The target is an acyl carrier protein from Bacillota.

Target sequence: MSKVSETVFKCHTKLMKERGIERESCAELEVRRANGIDSLGIVNLILDIEEELNIDMDEYLPSIRKCKTIGEIVNIIENACA

Starting antibody Fv, with each chain numbered sequentially: VH: QVQLVESGGGVVQPGRSLRLSCAASGFTISDYAMHWVRQTTGKGLEWVAIILDDGDSKYYADSVKGRLTISRDNSKNTLYLQMNSLRVEDTALYYCARQYEDDDSWFVAFLIWGQGTMVTVSS VL: DIQMTQSPSTLSASVGDRVTITCRASQSKKVRLAWYQQKPGKAPNLLIYKADKRQSGVPSRFSGSGSGTEFTLTISSLQPDDFATYYCQQFKSTITFGQGTRVEIK

This is the structural model for those sequences.
């Protein structure tokens, strides 16, 4: 598991916990309200990831907006870090 | 022309209720996250509440949780703030604001504001 | 919650002065930061978003900078129209504003 994957899953698990969802993140989870992600939640998730990885994701946010799963977000961020 | 117009403010006693309205024109309210922000001379600007474009997700400042409720009526293109159990510290000018949308990034800021409606809570 | 503290609370300046207003975060977290100008009787007007990006129509004398815990708004040469109150606003989990900085004529 890459450093990016570990970070994304950690940040998403934290977001879900803050919203009362007791679940561990994984690549198959969908980007939806039931998994703690709404239009504010996604902003918080990205901010946490940028902080942990010390990166700027601004040019990739349009692509992340279209992702349907956490795994798709991981892929975009892995490509941004390459 | 994009516009927000608030109404429903007034003078009320503590413990009473008011409902504020915010009529939107020039855009469809359900396409945007919408906010209430209030302002006093003592505390300046204070964010109050948001309703997201999904119409189900609502978030509140800790100071108003359980007392104020944000809602919208898409058929009337109108945002509401139901204010119950009002306190003196709720005295403020209440603005509605549309969240700034930027396809290049998710950003939470306010480009479009109404003129505000004044709520005074005093005995 | 991240609290934002502005300094100074009030600033007296003359036309032509370089003015700097500081907004400091209570926590060292990545935030989205905006700056607003407000004149009496009017709603706030967005000047700067994402810490350093000027909103369309905002004069080039306004600039924003900073990251982490400290952010600044600079007016390079103060004009008569710039006497107003300025607020910073952050987003991380919640939305909070600084208490404001009133820029007055000296």
């Amino acid at each position: 598991m890459s450093k990016v994957s570990e970070t994304v899953f950690k940040c998403h698990t934290k977001l879900m916990k803050e919203r009362g969802i007791e679940r561990e993140s994984c690549a198959e989870l969908e980007v939806r309200r039931a998994n703690g992600i709404d239009s504010l939640g996604i902003v918080n998730l990205i901010l946490d990831i940028e902080e942990e990885l010390n990166i700027d994701m601004d040019e990739y946010l349009p692509s992340i907006r279209k992702c349907k799963t956490i795994g798709e977000i991981v892929n975009i961020i892995e490509n941004a870090c390459a | 022309q994009v516009q927000l117009v608030e109404s429903g403010g007034g003078v009320v006693q503590p413990g009473r209720s008011l409902r504020l309205s915010c009529a939107a024109s020039g855009f469809t309210i359900s396409d945007y996250a919408m906010h209430w922000v209030r302002q006093t001379t003592g505390k300046g600007l204070e964010w109050v509440a948001i309703i997201l474009d999904d119409g189900d997700s609502k978030y509140y400042a800790d100071s108003v949780k359980g007392r104020l409720t944000i809602s919208r009526d898409n058929s009337k293109n109108t945002l509401y703030l139901q204010m119950n159990s009002l306190r003196v510290e709720d005295t403020a000018l209440y603005y509605c604001a549309r969240q700034y949308e930027d396809d290049d990034s998710w950003f939470v800021a306010f480009l479009i504001w109404g003129q505000g409606t004044m709520v005074t809570v005093s005995s | 919650d991240i609290q934002m503290t502005q300094s100074p609370s009030t600033l007296s300046a003359s036309v032509g002065d370089r003015v700097t207003i500081t907004c400091r975060a209570s926590q060292s977290k990545k935030v989205r930061l905006a700056w607003y100008q407000q004149k009496p009787g009017k709603a706030p007007n967005l000047l700067i978003y994402k810490a350093d990006k000027r909103q369309s129509g905002v004069p080039s004398r306004f600039s924003g900078s900073g990251s982490g815990t400290e952010f600044t708004l600079t007016i390079s040469s103060l004009q008569p129209d710039d006497f107003a109150t300025y607020y910073c606003q952050q987003f991380k989990s919640t939305i909070t504003f600084g208490q404001g900085t009133r820029v007055e004529i000296k």

All structures and binding effects here are computed, not measured.

## Round 1

What happens when light R32G, F91V and K92T shorten three side chains together? Predicted affinity falls. In the starting design, our first reference, all three lie against target L47, while light R32 forms salt bridges with target E50 and D58, and light K92 with target D48 and E51.

The replacements lose these contacts, and the pose shifts. Light V91 reaches only target V43, where phenylalanine also covered L40 and N44. Lost charge pairing and lost hydrophobic contact probably both matter.

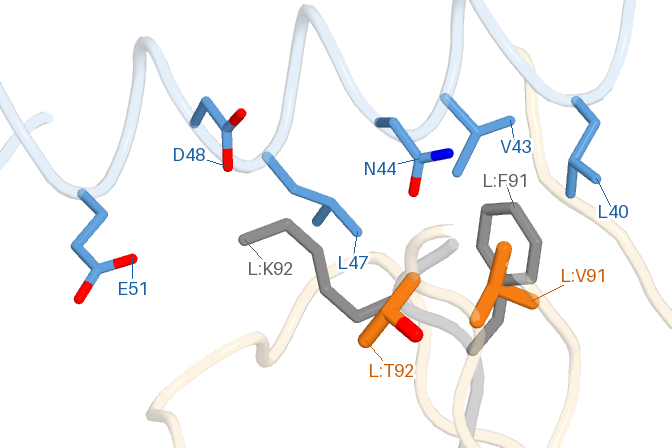
Light F91V and K92T near target V43, N44, L47 and D48, with old side chains gray, new ones orange and target residues blue. Throughout, dashed lines are the polar contacts of just the one model drawn; some don't hold up in repeat predictions, and the text doesn't count them.

## Round 2

How does the design respond to heavy Y59G and D103A? It is a far poorer predicted binder, with no reliable placement on the target. In the reference, heavy Y59 in CDR-H2 hydrogen-bonds to target R19 and D38 and rests against L40, whereas heavy D103 only grazes target R65. Removing the tyrosine looks like the greater cost, though the two substitutions are not separated.

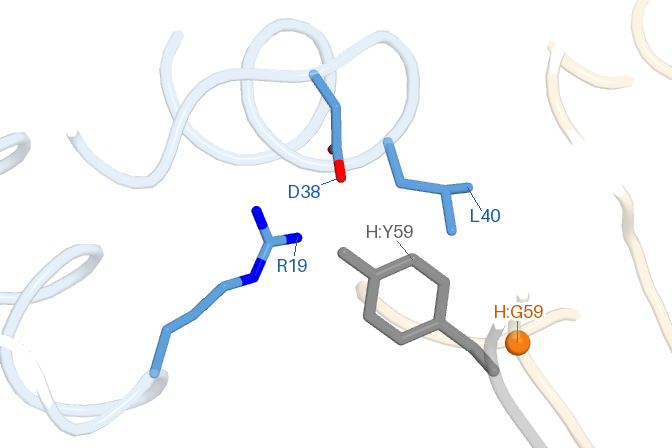
Heavy Y59G beside target R19, D38 and L40.

## Round 3

Do heavy S105T, heavy W106L and light R32Y help or hurt? Together they are expected to hurt. Heavy W106 in CDR-H3 covers target I42, V43, I46, L61, I64 and R65, and leucine gives up I42 and I64. Heavy position 105 stays marginal. Light Y32 lies against target V43 and L47 but cannot replace arginine's salt bridges to E50 and D58. Either loss could explain the result.

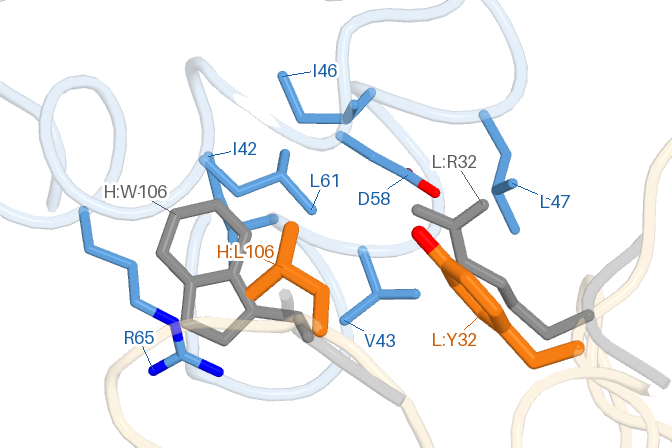
Heavy W106L and light R32Y among target I42, V43, L47, D58 and L61.

## Round 4

What follows from pairing heavy D53Y with light K29N? Predicted affinity falls sharply, and no convincing complex emerges. Heavy D53 only brushes target S39 in the reference, and light K29 sits near the like charge of target K14. These contacts do not explain so large a loss, although tyrosine may be too bulky for its place in CDR-H2.

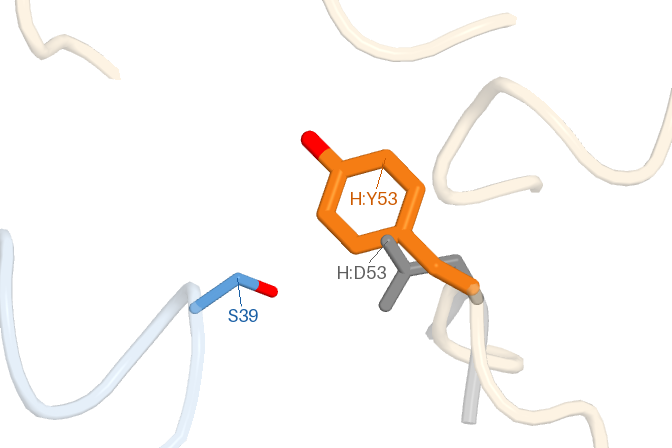
Heavy D53Y next to target S39.

## Round 5

And what does light K29N do alone? Predicted affinity is lower. Removing a positive charge near target K14 might seem useful, but the asparagine only skims target E51. Light K30 gains a hydrogen bond to target N54, while light K92 slips off target L47, leaving the cause unclear. The milder loss suggests that heavy D53Y added to the damage in the previous round.

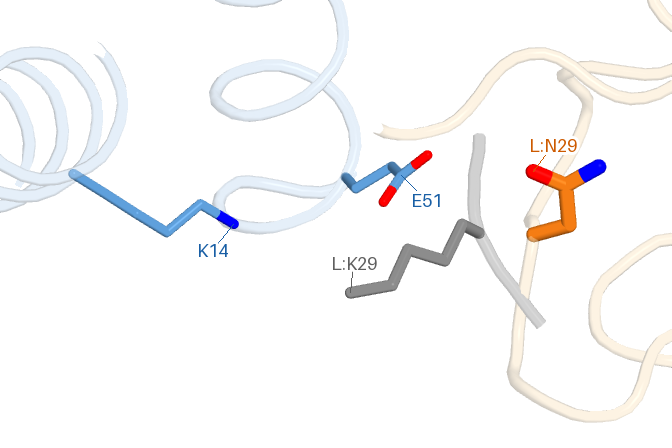
Light K29N with target K14 and E51.

## Round 6

Where do heavy L52A and D104H leave the design? Predicted affinity is about unchanged, and the reference stays. Alanine gives up the leucine's contacts with target D38 and L40, while histidine settles against target P62, which aspartate had only grazed. Heavy V108 also gains contact with target L40 and V43, so gains may offset losses.

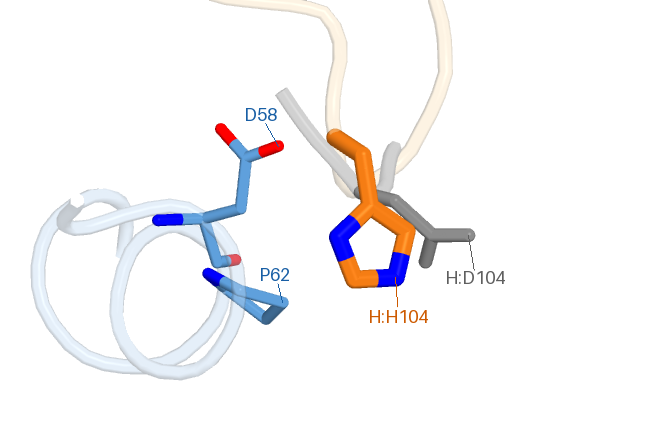
Heavy D104H near target D58 and P62.

## Round 7

What comes of combining heavy D54G, Y59R and D104E? The set is predicted to be very harmful, and its binding pose is uncertain. The two aspartates make only glancing contacts in the reference. Arginine at heavy position 59, however, would remove the hydrogen-bonding aromatic side chain and put a positive charge near target R19, a plausible but unisolated cause.

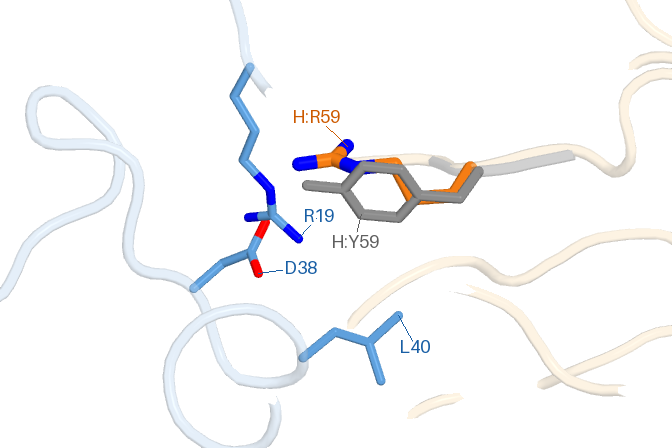
Heavy Y59R, laid onto the earlier design's pose, near target R19, D38 and L40.

## Round 8

What difference does one added hydroxyl make in light F91Y? Predicted affinity rises, and this becomes the reference. The CDR-L3 ring still lies against target L40, V43 and N44, though no longer L47, and the tyrosine now hydrogen-bonds to N44 and the backbone of L40. It appears to suit a hydrophobic patch with polar partners at its edge. Elsewhere, light K53 gains a salt bridge to target D58.

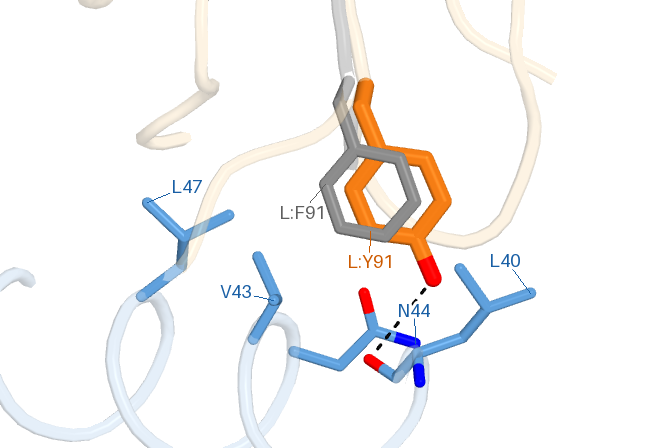
Light F91Y against target L40, V43, N44 and L47.

## Round 9

How does a new positive charge fare in heavy L52K? Predicted affinity is much lower, and the model cannot settle on a pose. Heavy L52 rests against target D38, so lysine might seem a natural partner. But target R19 and R33 are also nearby, and repulsion or the cost of burying a charge may outweigh any pairing.

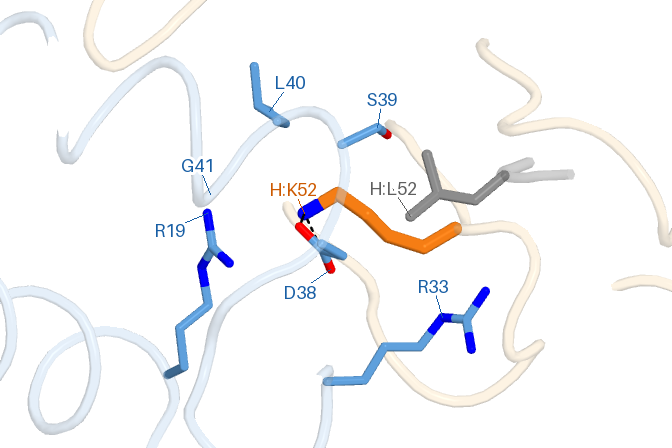
Heavy L52K amid target R19, R33, D38 and L40.

## Round 10

What if heavy W106L comes with light K92R and S93G? The result is a better predicted binder, and all three are carried forward. Heavy L106 keeps the contacts that tryptophan has in this reference, with target I42, L61 and R65, and adds I46. Light R92 preserves the contact with target L47 and the salt bridges to D48 and E51. Light G93 retains the backbone hydrogen bond to target N44 while losing serine's additional one.

No single substitution can take the credit. Heavy W106L also appeared in round 3, a reminder that a group's outcome need not apply to each member.

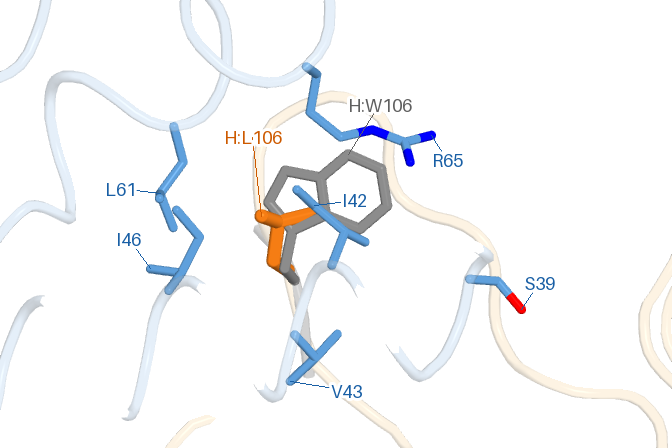
Heavy W106L among target I42, I46, L61 and R65.

## Round 11

Which way do heavy F107Y, light R92G and light G93Q move the design? Predicted affinity falls steeply. Glycine at light position 92 loses the salt bridges to target D48 and E51, and light K50 loses its bridge to target D58. Heavy Y107 gains a hydrogen bond to that aspartate, and light Q93 keeps the backbone bond to target N44. The lost charge pairs are a likely cause, even though light K29 picks up target D48.

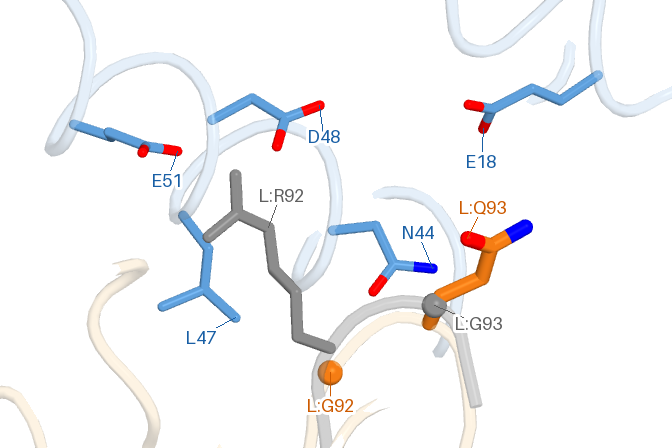
Light R92G and G93Q near target N44, L47, D48 and E51.

## Round 12

What do the conservative substitutions heavy D103E and light V31I bring? Predicted affinity is higher, and both enter the reference. Heavy position 103 trades its salt bridge with target R65 for a backbone hydrogen bond, and heavy E101 takes up the bridge. Heavy D53 now pairs with target R33, and heavy Q99 hydrogen-bonds to target S39.

Light I31, like valine, hardly reaches target L47, and light K30 loses its bridge to target E50. The benefit may come from adjustments in the surrounding loops.

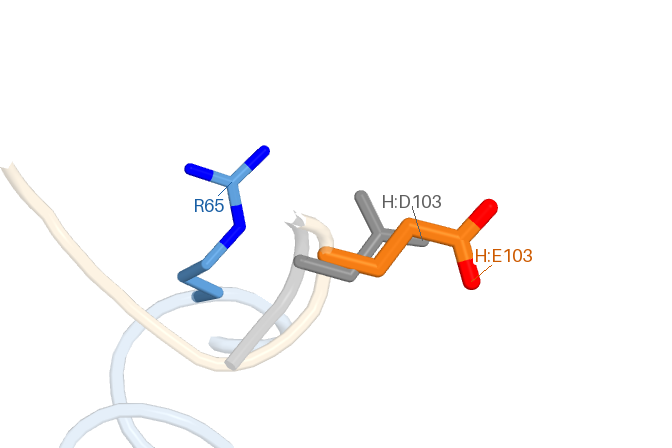
Heavy D103E beside target R65.

## Round 13

How do heavy Y59W, heavy V108I and light I31L compare? They are predicted to be harmless but bring no clear gain, and are not kept. Tryptophan loses the hydrogen bonds to target R19 and D38, yet lies against R19 and L40, so added ring contact may compensate. Heavy I108 covers target L40 and V43 as valine did, and light L31 stays at the fringe of target L47.

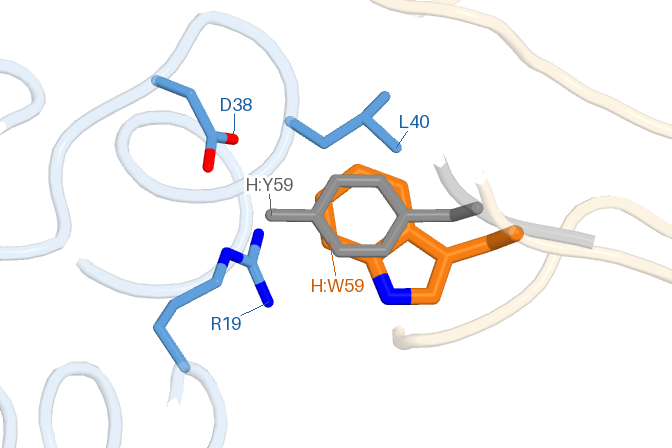
Heavy Y59W with target R19, D38 and L40.

## Round 14

What is the effect of heavy Q99V, heavy V108T and light R32Y? This is a much poorer predicted binder, without a trustworthy pose. Judging from the reference, valine would remove the hydrogen bond to target S39, threonine would bring a hydroxyl against hydrophobic L40 and V43, and tyrosine would forfeit the salt bridge to E50. Any of these could contribute.

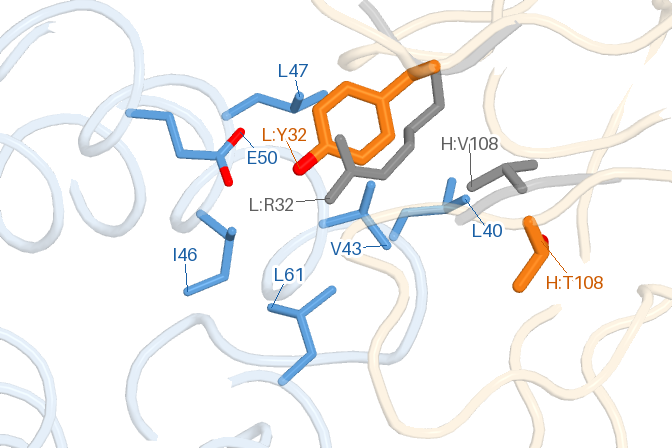
Light R32Y and heavy V108T, laid onto the earlier design's pose, near target L40, V43, L47 and E50.

## Round 15

What about heavy D53F, heavy S105R and light G93Q? They are expected to hurt greatly. Heavy F53 loses the salt bridge to target R33, heavy R105 loses the backbone hydrogen bond to target R65, and neither finds a lasting contact. Light Q93 bonds to target E18 in place of N44. Repulsion between the new arginine and target R65 may add to these losses.

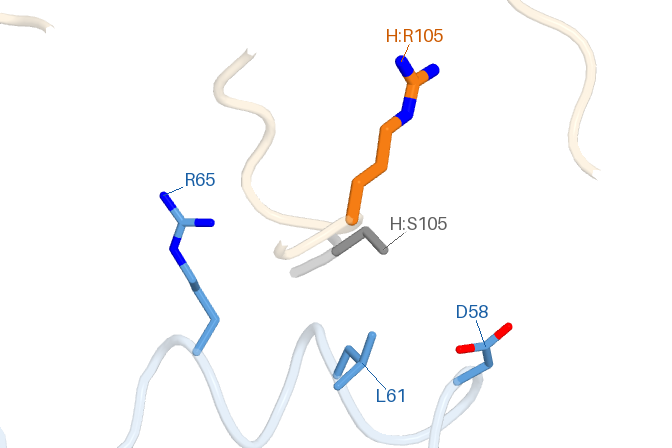
Heavy S105R near target D58, L61 and R65.

## Round 16

Does length matter when heavy D53E keeps the same charge? Here it does, as predicted affinity falls. Glutamate hydrogen-bonds to target S39 instead of pairing with R33. Heavy Q99 loses its own bond to that serine, and heavy E101 and D102 lose their links to target R65. The shorter aspartate seems to fit this polar network better.

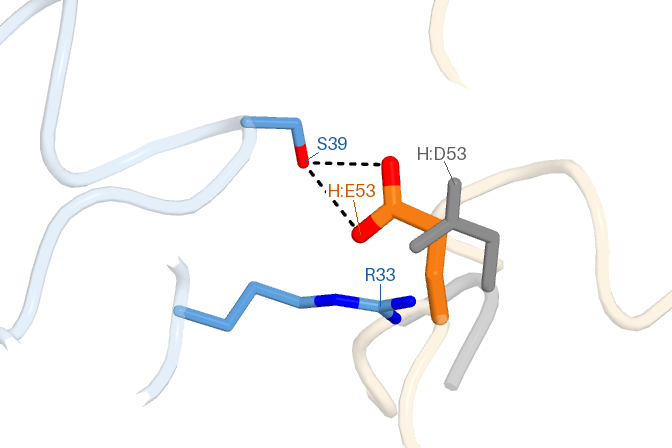
Heavy D53E with target R33 and S39.

## Round 17

What happens when heavy D53E is joined by the charge reversal heavy E101K? Predicted affinity is lower than for the reference. Heavy E53 again takes over target S39 from heavy Q99, and heavy K101 finds no stable partner where glutamate paired with target R65. Since heavy D53E alone already breaks that bridge, the reversal's own cost is unclear.

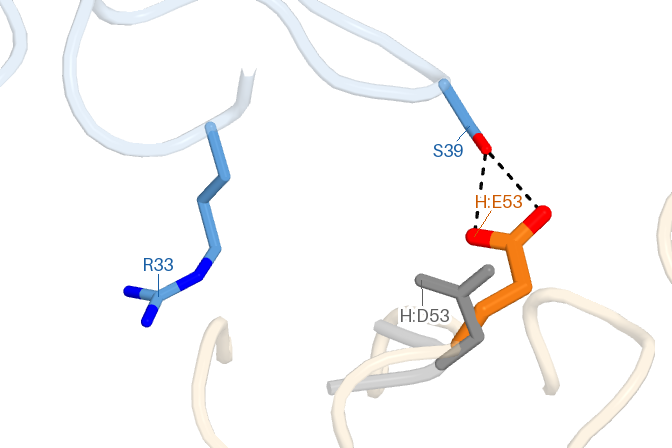
Heavy D53E in the paired variant, beside target R33 and S39.

## What the predictions favor

The best design is the reference from round 12, a far better predicted binder than the start. It carries heavy D103E and W106L with light V31I, F91Y, K92R and S93G.

Final sequence: VH: QVQLVESGGGVVQPGRSLRLSCAASGFTISDYAMHWVRQTTGKGLEWVAIILDDGDSKYYADSVKGRLTISRDNSKNTLYLQMNSLRVEDTALYYCARQYEDEDSLFVAFLIWGQGTMVTVSS VL: DIQMTQSPSTLSASVGDRVTITCRASQSKKIRLAWYQQKPGKAPNLLIYKADKRQSGVPSRFSGSGSGTEFTLTISSLQPDDFATYYCQQYRGTITFGQGTRVEIK

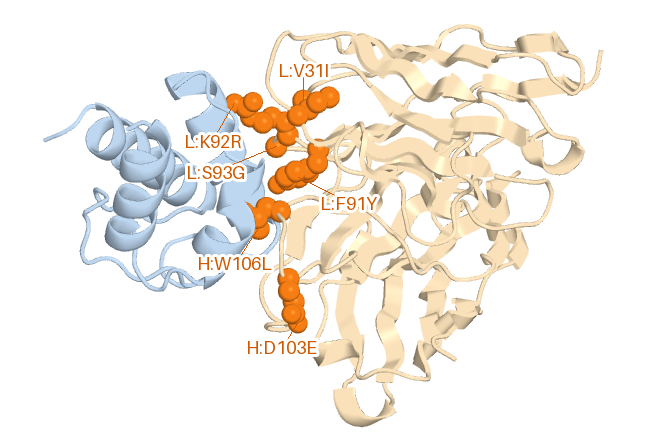
The final complex, with the target pale blue, the binder pale orange and the side chains that differ from the start as orange spheres.

The predictions favor hydrophobic cover for the target's helices: heavy L106 on target I42, I46 and L61, and valine or isoleucine at heavy 108 on target L40 and V43. Tyrosine at light 91, the only substitution predicted to help when tried alone, adds hydrogen bonds at target L40 and N44.

Around this core, they favor matching charges. Light R32, K50, K53 and R92 meet the target's acidic D48, E50, E51 and D58, while heavy D53, D54 and E101 meet target R33 and R65. They also favor keeping an aromatic ring at heavy 59 against target R19, heavy Q99 beside target S39, and the CDR-H3 backbone bonds to target R65.

They disfavor lysine at heavy 52, asparagine at light 29 and side chains longer than aspartate at heavy 53. On the less certain evidence of combined substitutions, they also argue against removing the ring at heavy 59, placing positive charges near the target's arginines, or stripping the charge from light 32 and 92.